Side-chain swaps in a minibinder against Strongyloides stercoralis superoxide dismutase

A phenylalanine on a β-strand marked the site on Strongyloides stercoralis superoxide dismutase, amid a surface rich in lysine and arginine. The binder was an 81-residue helical protein. Every structure and outcome described here was computed, and none came from measurement.

Target sequence: MMATVRAKSKIYLVTDPTKAPTKYIGTLRLIQFNSGKIRINGNLFKLRRGYHGIHFHPNPDLGDGCKAAGRKLIVQNITVPESEAKNDGDLGSIYANKHGLARVNIYRKGVLSFDPPADLFRRSIVIHATVEEDLEKVPNADPNLLPLFRTRIACGLIAPRNVKG

Starting binder sequence: MTKKEKEAKSKKNIDKLVDKLNEKQQDALADVVTFIDEISKGGINLSAEEVYIMISEKFPGLFDDVKDDLIEVIKSILELN

Modelled complex:
Amino acid sequence: MMATVRAKSKIYLVTDPTKAPTKYIGTLRLIQFNSGKIRINGNLFKLRRGYHGIHFHPNPDLGDGCKAAGRKLIVQNITVPESEAKNDGDLGSIYANKHGLARVNIYRKGVLSFDPPADLFRRSIVIHATVEEDLEKVPNADPNLLPLFRTRIACGLIAPRNVKG
Amino acid sequence: MTKKEKEAKSKKNIDKLVDKLNEKQQDALADVVTFIDEISKGGINLSAEEVYIMISEKFPGLFDDVKDDLIEVIKSILELN
């Protein structure tokens, strides 16, 4: 399996929800292979113990505590309203252990690529706060509390990576 | 100290050390933390100084500028585990 594209995202922790984050917590490396599969791997520190949602987001903008990154990344089925569209940027979750360390190793195959329409070099990665009870373990959760589980706690831009130089 | 208090102290020491690291050192620290957990699970009883020597062999010179902070992190993880 040969890598065709390499990228990285330096991840910064939100400390002020009104500003772009500046506290570096680690780097995620992205590789897309000729099969179309994407691997995302790296190490992140300073996370609360537990599961955290991780997504690609549409805008390369980390302002407003990562909120400027936008809502869900939609690549498929672009003719439906946003509320009904699939979140093509959903990367599942990562686990931070008792040391605050998440060792990330994610594989995805599908519509994601560094070419349009996904256009990942023009996107961002956002990590969300997920309390000990993730969304799948809290069926019928109070709708007013669901946005708290999606609070953005860290994010980074996606940039080309030159492994050889 | 309770287990929760030891865990909080250990994480605080790790976060403080991480603030002083560059990207290469930080990736290496992830391996170090994982290694300490693995030796603890195996019942291997090493001092923090012995662990530091092993780390220094794997990553020569990499942590020289943060040696004392790293030893304190190792101590707190060993005590927690």

In the starting model, binder I14 and V18 on helix 1 and Q26, L29 and A30 on helix 2 surrounded that phenylalanine, target F45. Helix 2 also presented acidic residues to target R29 and R103, while helix 4 reached the target loop carrying K98 and H99. Each trial swapped binder residues in the working design, the best so far, and was judged against it.

In our computational screen, the first trial, D27W with D37S, was predicted to weaken binding greatly. On helix 2, D27 had formed a salt bridge with target R29 and a hydrogen bond with target N43, and D37 had hydrogen-bonded to target H99. Neither replacement held a steady contact, and the binder adopted a different pose. Removing both carboxylates probably cost it its polar anchoring.

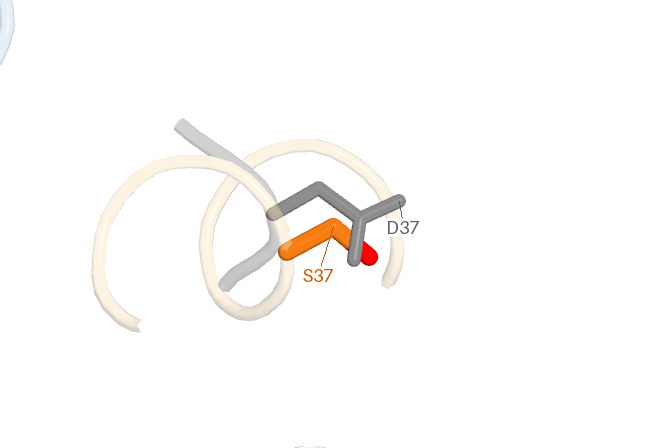
D37S, with the old binder laid onto the new pose and no target residue near enough to draw; close-ups show old side chains in gray, new ones in orange and target residues in blue. Dashes in these pictures mark polar contacts in a single prediction; the discussion ignores those that don't recur across predictions.

Pairing A30Y with L80Y gave a predicted loss of affinity. A30 had nestled against target N43, F45 and L101, its backbone hydrogen-bonded to target R103. Tyrosine lay against target L101, A102 and R103 instead, and binder I14 lost target F45, suggesting that the ring did not fit the alanine's space. On helix 4, Y80 touched target K98 as leucine had.

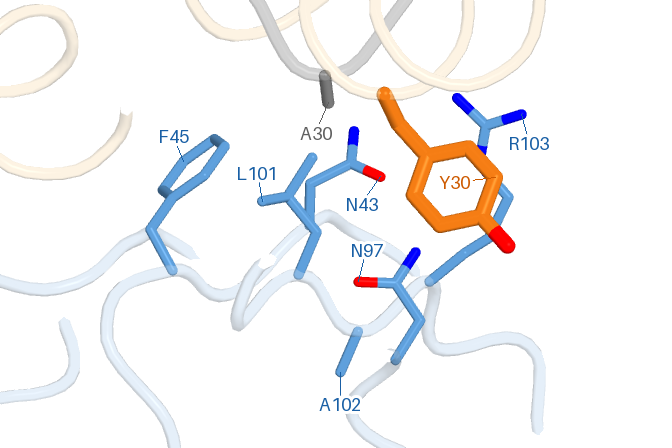
A30Y with target N43, F45, N97, L101, A102 and R103.

According to the prediction, the I14T and E23L variant bound far worse than the working design. I14 had rested on target F45 and H99, and E23, on helix 2, had bonded to target T27 and R29. The variant could not be placed with confidence, so its contacts were unknown. Shrinking a hydrophobic side chain, removing a charge, or both could have been responsible.

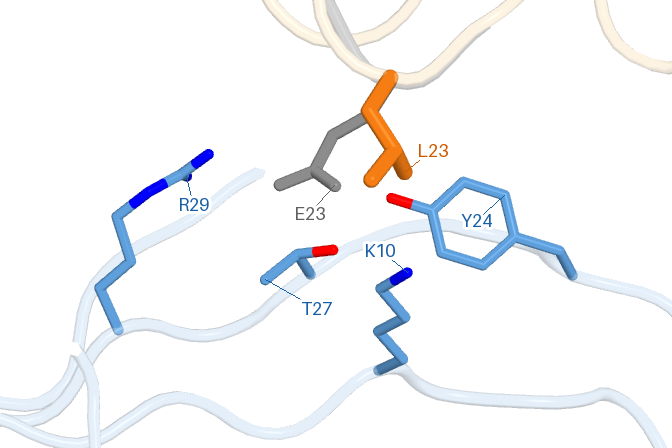
E23L, laid onto the earlier design's pose, with target K10, Y24, T27 and R29.

K11R with I55V was predicted to strengthen binding. On helix 1, K11 had touched only target G100. Arginine hydrogen-bonded to the backbone of target K46 and L47 and lay against target K46, H99 and G100. Its guanidinium group is well suited to backbone carbonyls, which may explain the gain, although the swap was not tested alone. Position 55, on helix 3, had no steady target contact before or after. Both swaps entered the working design.

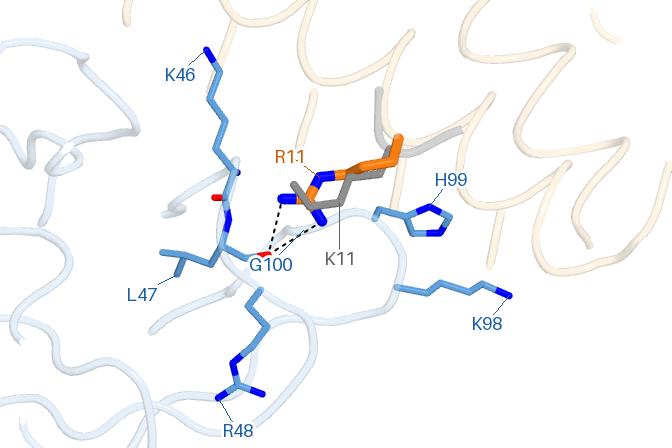
K11R with target K46, L47, R48, K98, H99 and G100.

E23Q alone brought a large predicted loss of affinity. Glutamine stayed against target T27 and hydrogen-bonded to it, but could not retain the salt bridge with target R29. Because the two side chains are almost the same size, the result pointed to a need for negative charge here.

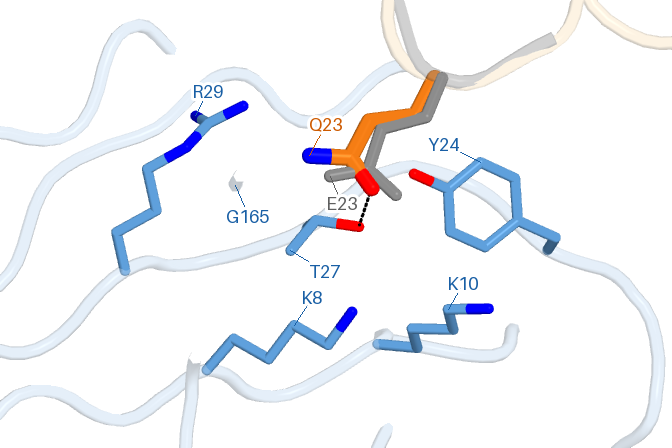
E23Q with target K8, K10, Y24, T27, R29 and G165.

The variant carrying L29Y and I77T was modelled as binding much worse than the working design. Tyrosine met target F45 just as leucine had, whereas T77, on helix 4, only grazed target H99, which isoleucine had pressed against. Binder R11 also lost target K46, and binder I14 lost target F45. Both swaps put hydroxyl groups into hydrophobic positions and may have disturbed the packing, but their effects could not be separated.

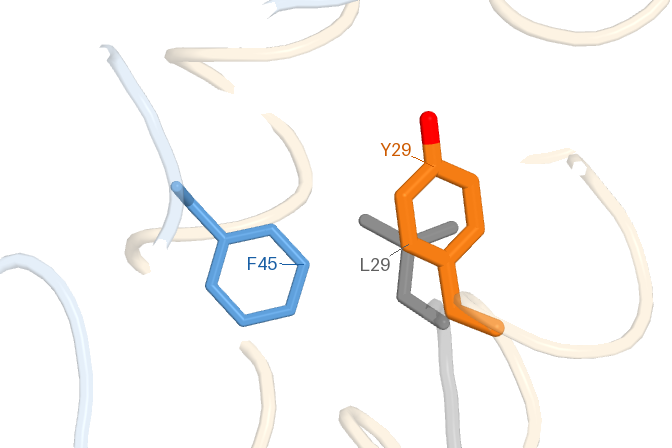
L29Y with target F45.

In the screen, T34E was predicted to leave binding about the same. The hydrogen bond from this helix 2 position to target R103 became a salt bridge, while binder R11 lost its contacts with target K46. Binder D31 already paired with that arginine, so another carboxylate may have had little to add. T34 was retained.

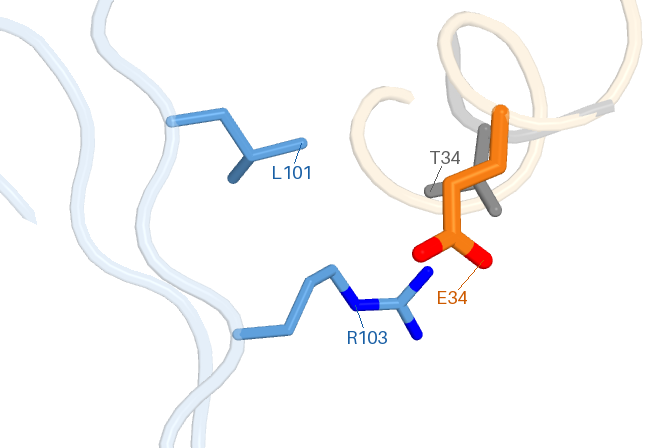
T34E with target L101 and R103.

D15Y yielded predicted affinity on a par with the working design. On helix 1, tyrosine lay against target K46, as aspartate had. Nearby, binder R11 gave up its hydrogen bonds to the backbone of target K46 and L47 and touched target K98 instead. Contacts appeared to be traded without net benefit, and the swap was not kept.

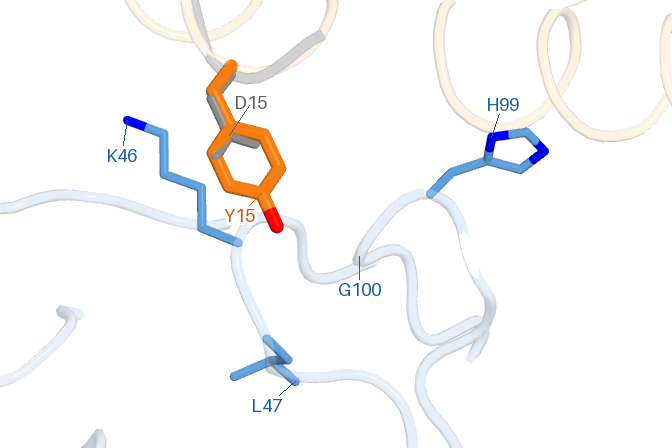
D15Y with target K46, L47, H99 and G100.

According to the prediction, the Q26V variant bound better than the working design. Glutamine had touched target F45 and hydrogen-bonded to the backbone of target I25. Valine gave up that bond but packed against both target Y24 and F45, and binder E23 gained a salt bridge with target K8. A compact hydrophobic side chain evidently suited the space beside these aromatic rings. Q26V was carried forward.

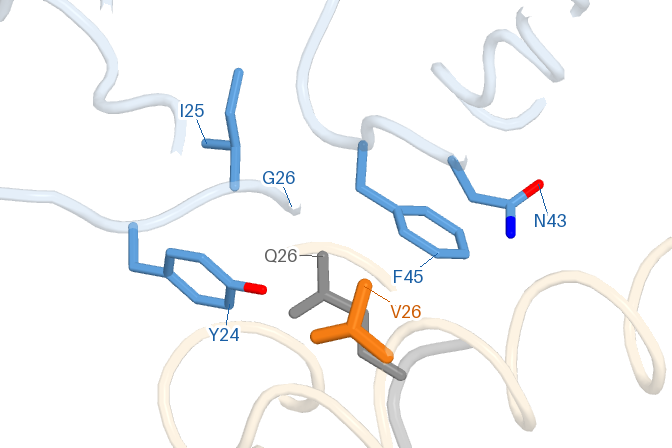
Q26V with target Y24, I25, G26, N43 and F45.

V26F with D31N was predicted to weaken binding sharply. Phenylalanine kept target Y24 and F45 and spread onto target I25 and G26, while binder E23 lost target K8 and T27. On helix 2, N31 offered target R103 a hydrogen bond in place of the salt bridge. Crowding at position 26 and lost charge at position 31 were both plausible causes.

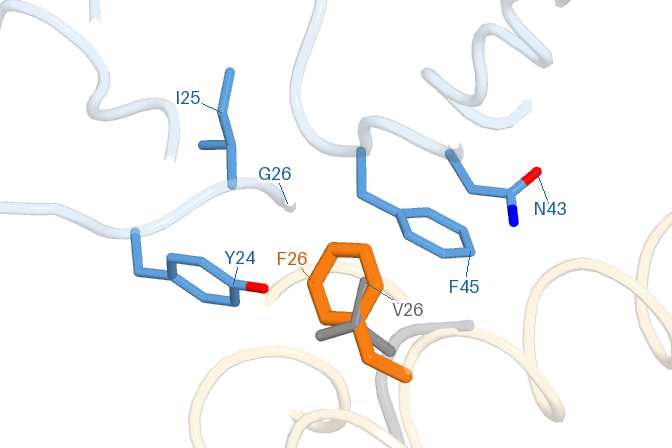
V26F with target Y24, I25, G26, N43 and F45.

Combining D15Y with S56K produced a predicted gain in affinity. Y15 kept target K46 and added target G100, and binder R11 moved from target L47 and G100 to hydrogen-bond with the backbone of target K98. Neither serine nor lysine at position 56, on helix 3, had a steady target contact. Since D15Y had been neutral in an earlier background, the contacts did not settle the source of the gain. Both swaps joined the working design.

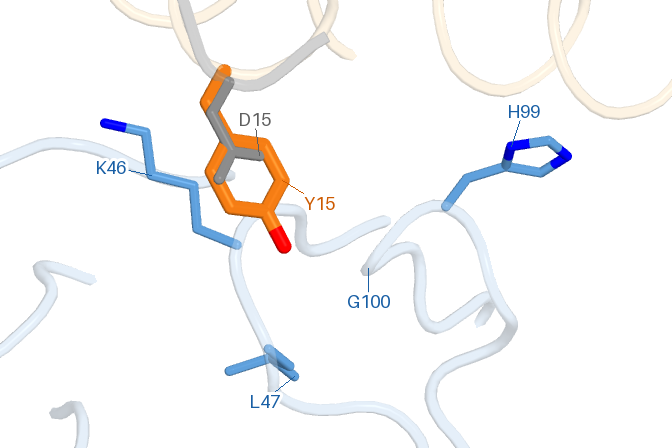
D15Y with target K46, L47, H99 and G100.

The L29W and T34L variant was computed to bind worse than the working design. Tryptophan still lay on target F45. Leucine contacted target L101 and R103 but could not reproduce threonine's hydrogen bond to the arginine. Binder A30 also lost its backbone bond to target R103, and binder V33 lost target L101, suggesting that the added bulk shifted helix 2.

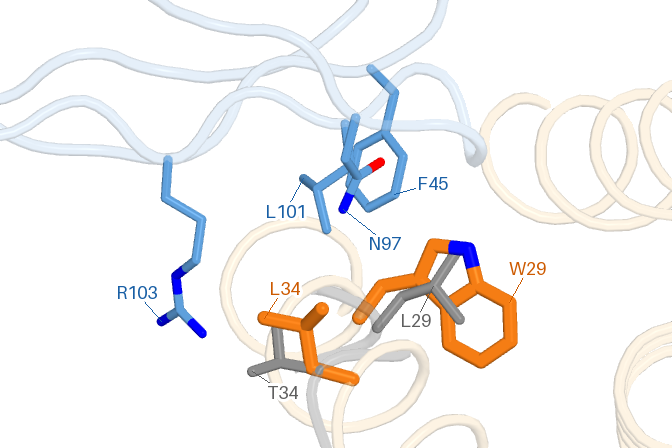
T34L and L29W with target F45, N97, L101 and R103.

In the screen, Y15D with T34D was predicted to leave binding essentially unchanged. D15 kept target K46 but not G100, and binder R11 returned from target K98 to L47 and G100. D34 formed a salt bridge with target R103, much as glutamate had. Both positions seemed tolerant of these residues, although opposing effects could have cancelled. The working design kept Y15 and T34.

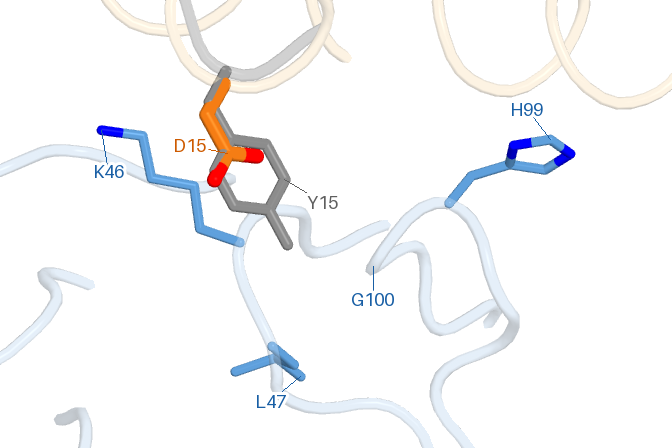
Y15D with target K46, L47, H99 and G100.

L21W with E23D led to a steep predicted drop in affinity. L21, in the loop after helix 1, had only brushed target Y24, while E23 had formed salt bridges with target K8 and R29. No reliable pose emerged for the variant. Aspartate preserved the charge but may have been too short to reach, or tryptophan may have obstructed the fit.

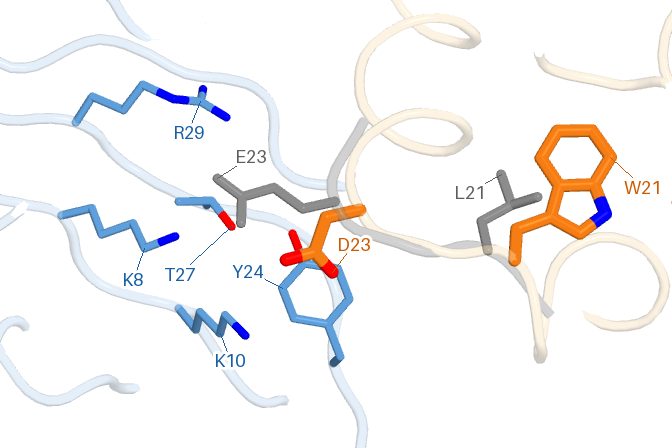
E23D and L21W, laid onto the earlier design's pose, with target K8, K10, Y24, T27 and R29.

According to the prediction, the A30M variant bound far worse than the working design. Methionine touched target N43, L101, A102 and R103, but lost alanine's contact with target F45 and its backbone bond to target R103. Binder I14 also left target F45, and binder D27 lost its hydrogen bond to target N43. As with tyrosine, the larger side chain apparently displaced the binder from a close fit on the strands.

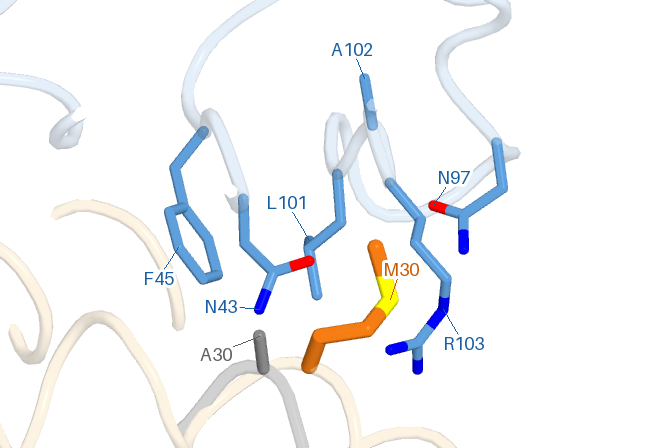
A30M with target N43, F45, N97, L101, A102 and R103.

D27V was predicted to weaken binding. Valine scarcely reached target N43 and could replace neither aspartate's hydrogen bond to it nor the salt bridge with target R29. Binder E23 lost its own salt bridge with that arginine too. Together with the earlier trial containing D27W, this suggested that the position needed a polar, probably acidic, side chain.

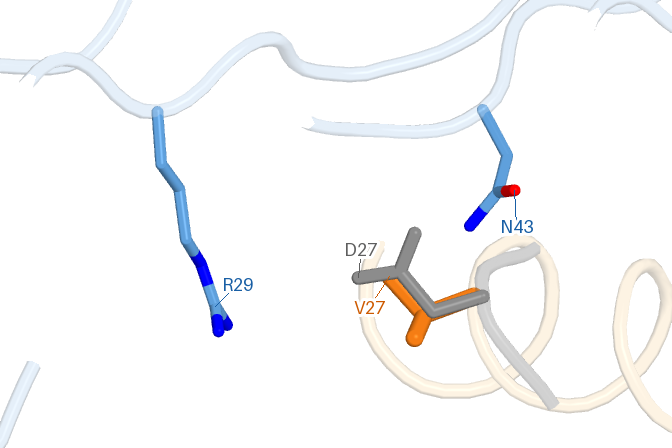
D27V with target R29 and N43.

The best design overall carried K11R, D15Y, Q26V, I55V and S56K. It was predicted to bind far better than the starting design, with a confidently modelled interface.

Final binder sequence: MTKKEKEAKSRKNIYKLVDKLNEKQVDALADVVTFIDEISKGGINLSAEEVYIMVKEKFPGLFDDVKDDLIEVIKSILELN

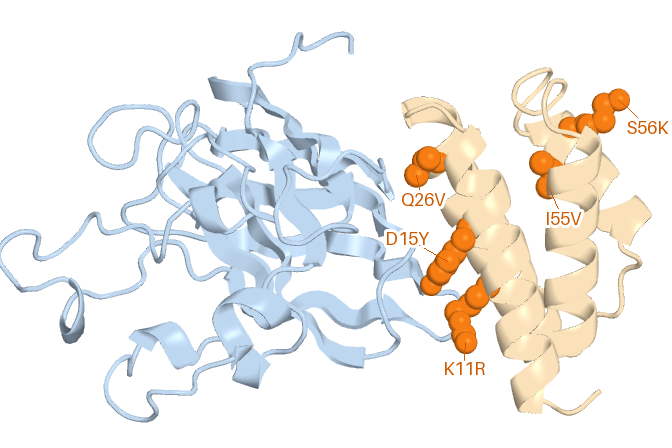
The final complex, with the target in pale blue, the binder in pale orange and side chains that differ from the start as orange spheres.

For this target, the predictions favored a snug hydrophobic center around target F45, formed by binder I14, V18, V26, L29 and A30. Single swaps supported valine over glutamine at position 26 and alanine over methionine at position 30. Variants with aromatic residues at 26, 29 or 30 all fared worse, although each carried a second swap.

Around that center, the predictions favored acidic residues facing the target's basic side chains. The evidence was clearest for binder E23, which paired with target K8 and R29, and binder D27, which bonded to target R29 and N43. Binder D31 and a polar residue at 34, whether threonine, aspartate or glutamate, served target R103. With less direct support, the target's K98 to G100 loop was best met by binder R11, D37 and I77, while position 15 accepted aspartate or tyrosine. The changes to avoid were added bulk at the center, especially at position 30, and loss of the negative charges facing target R29.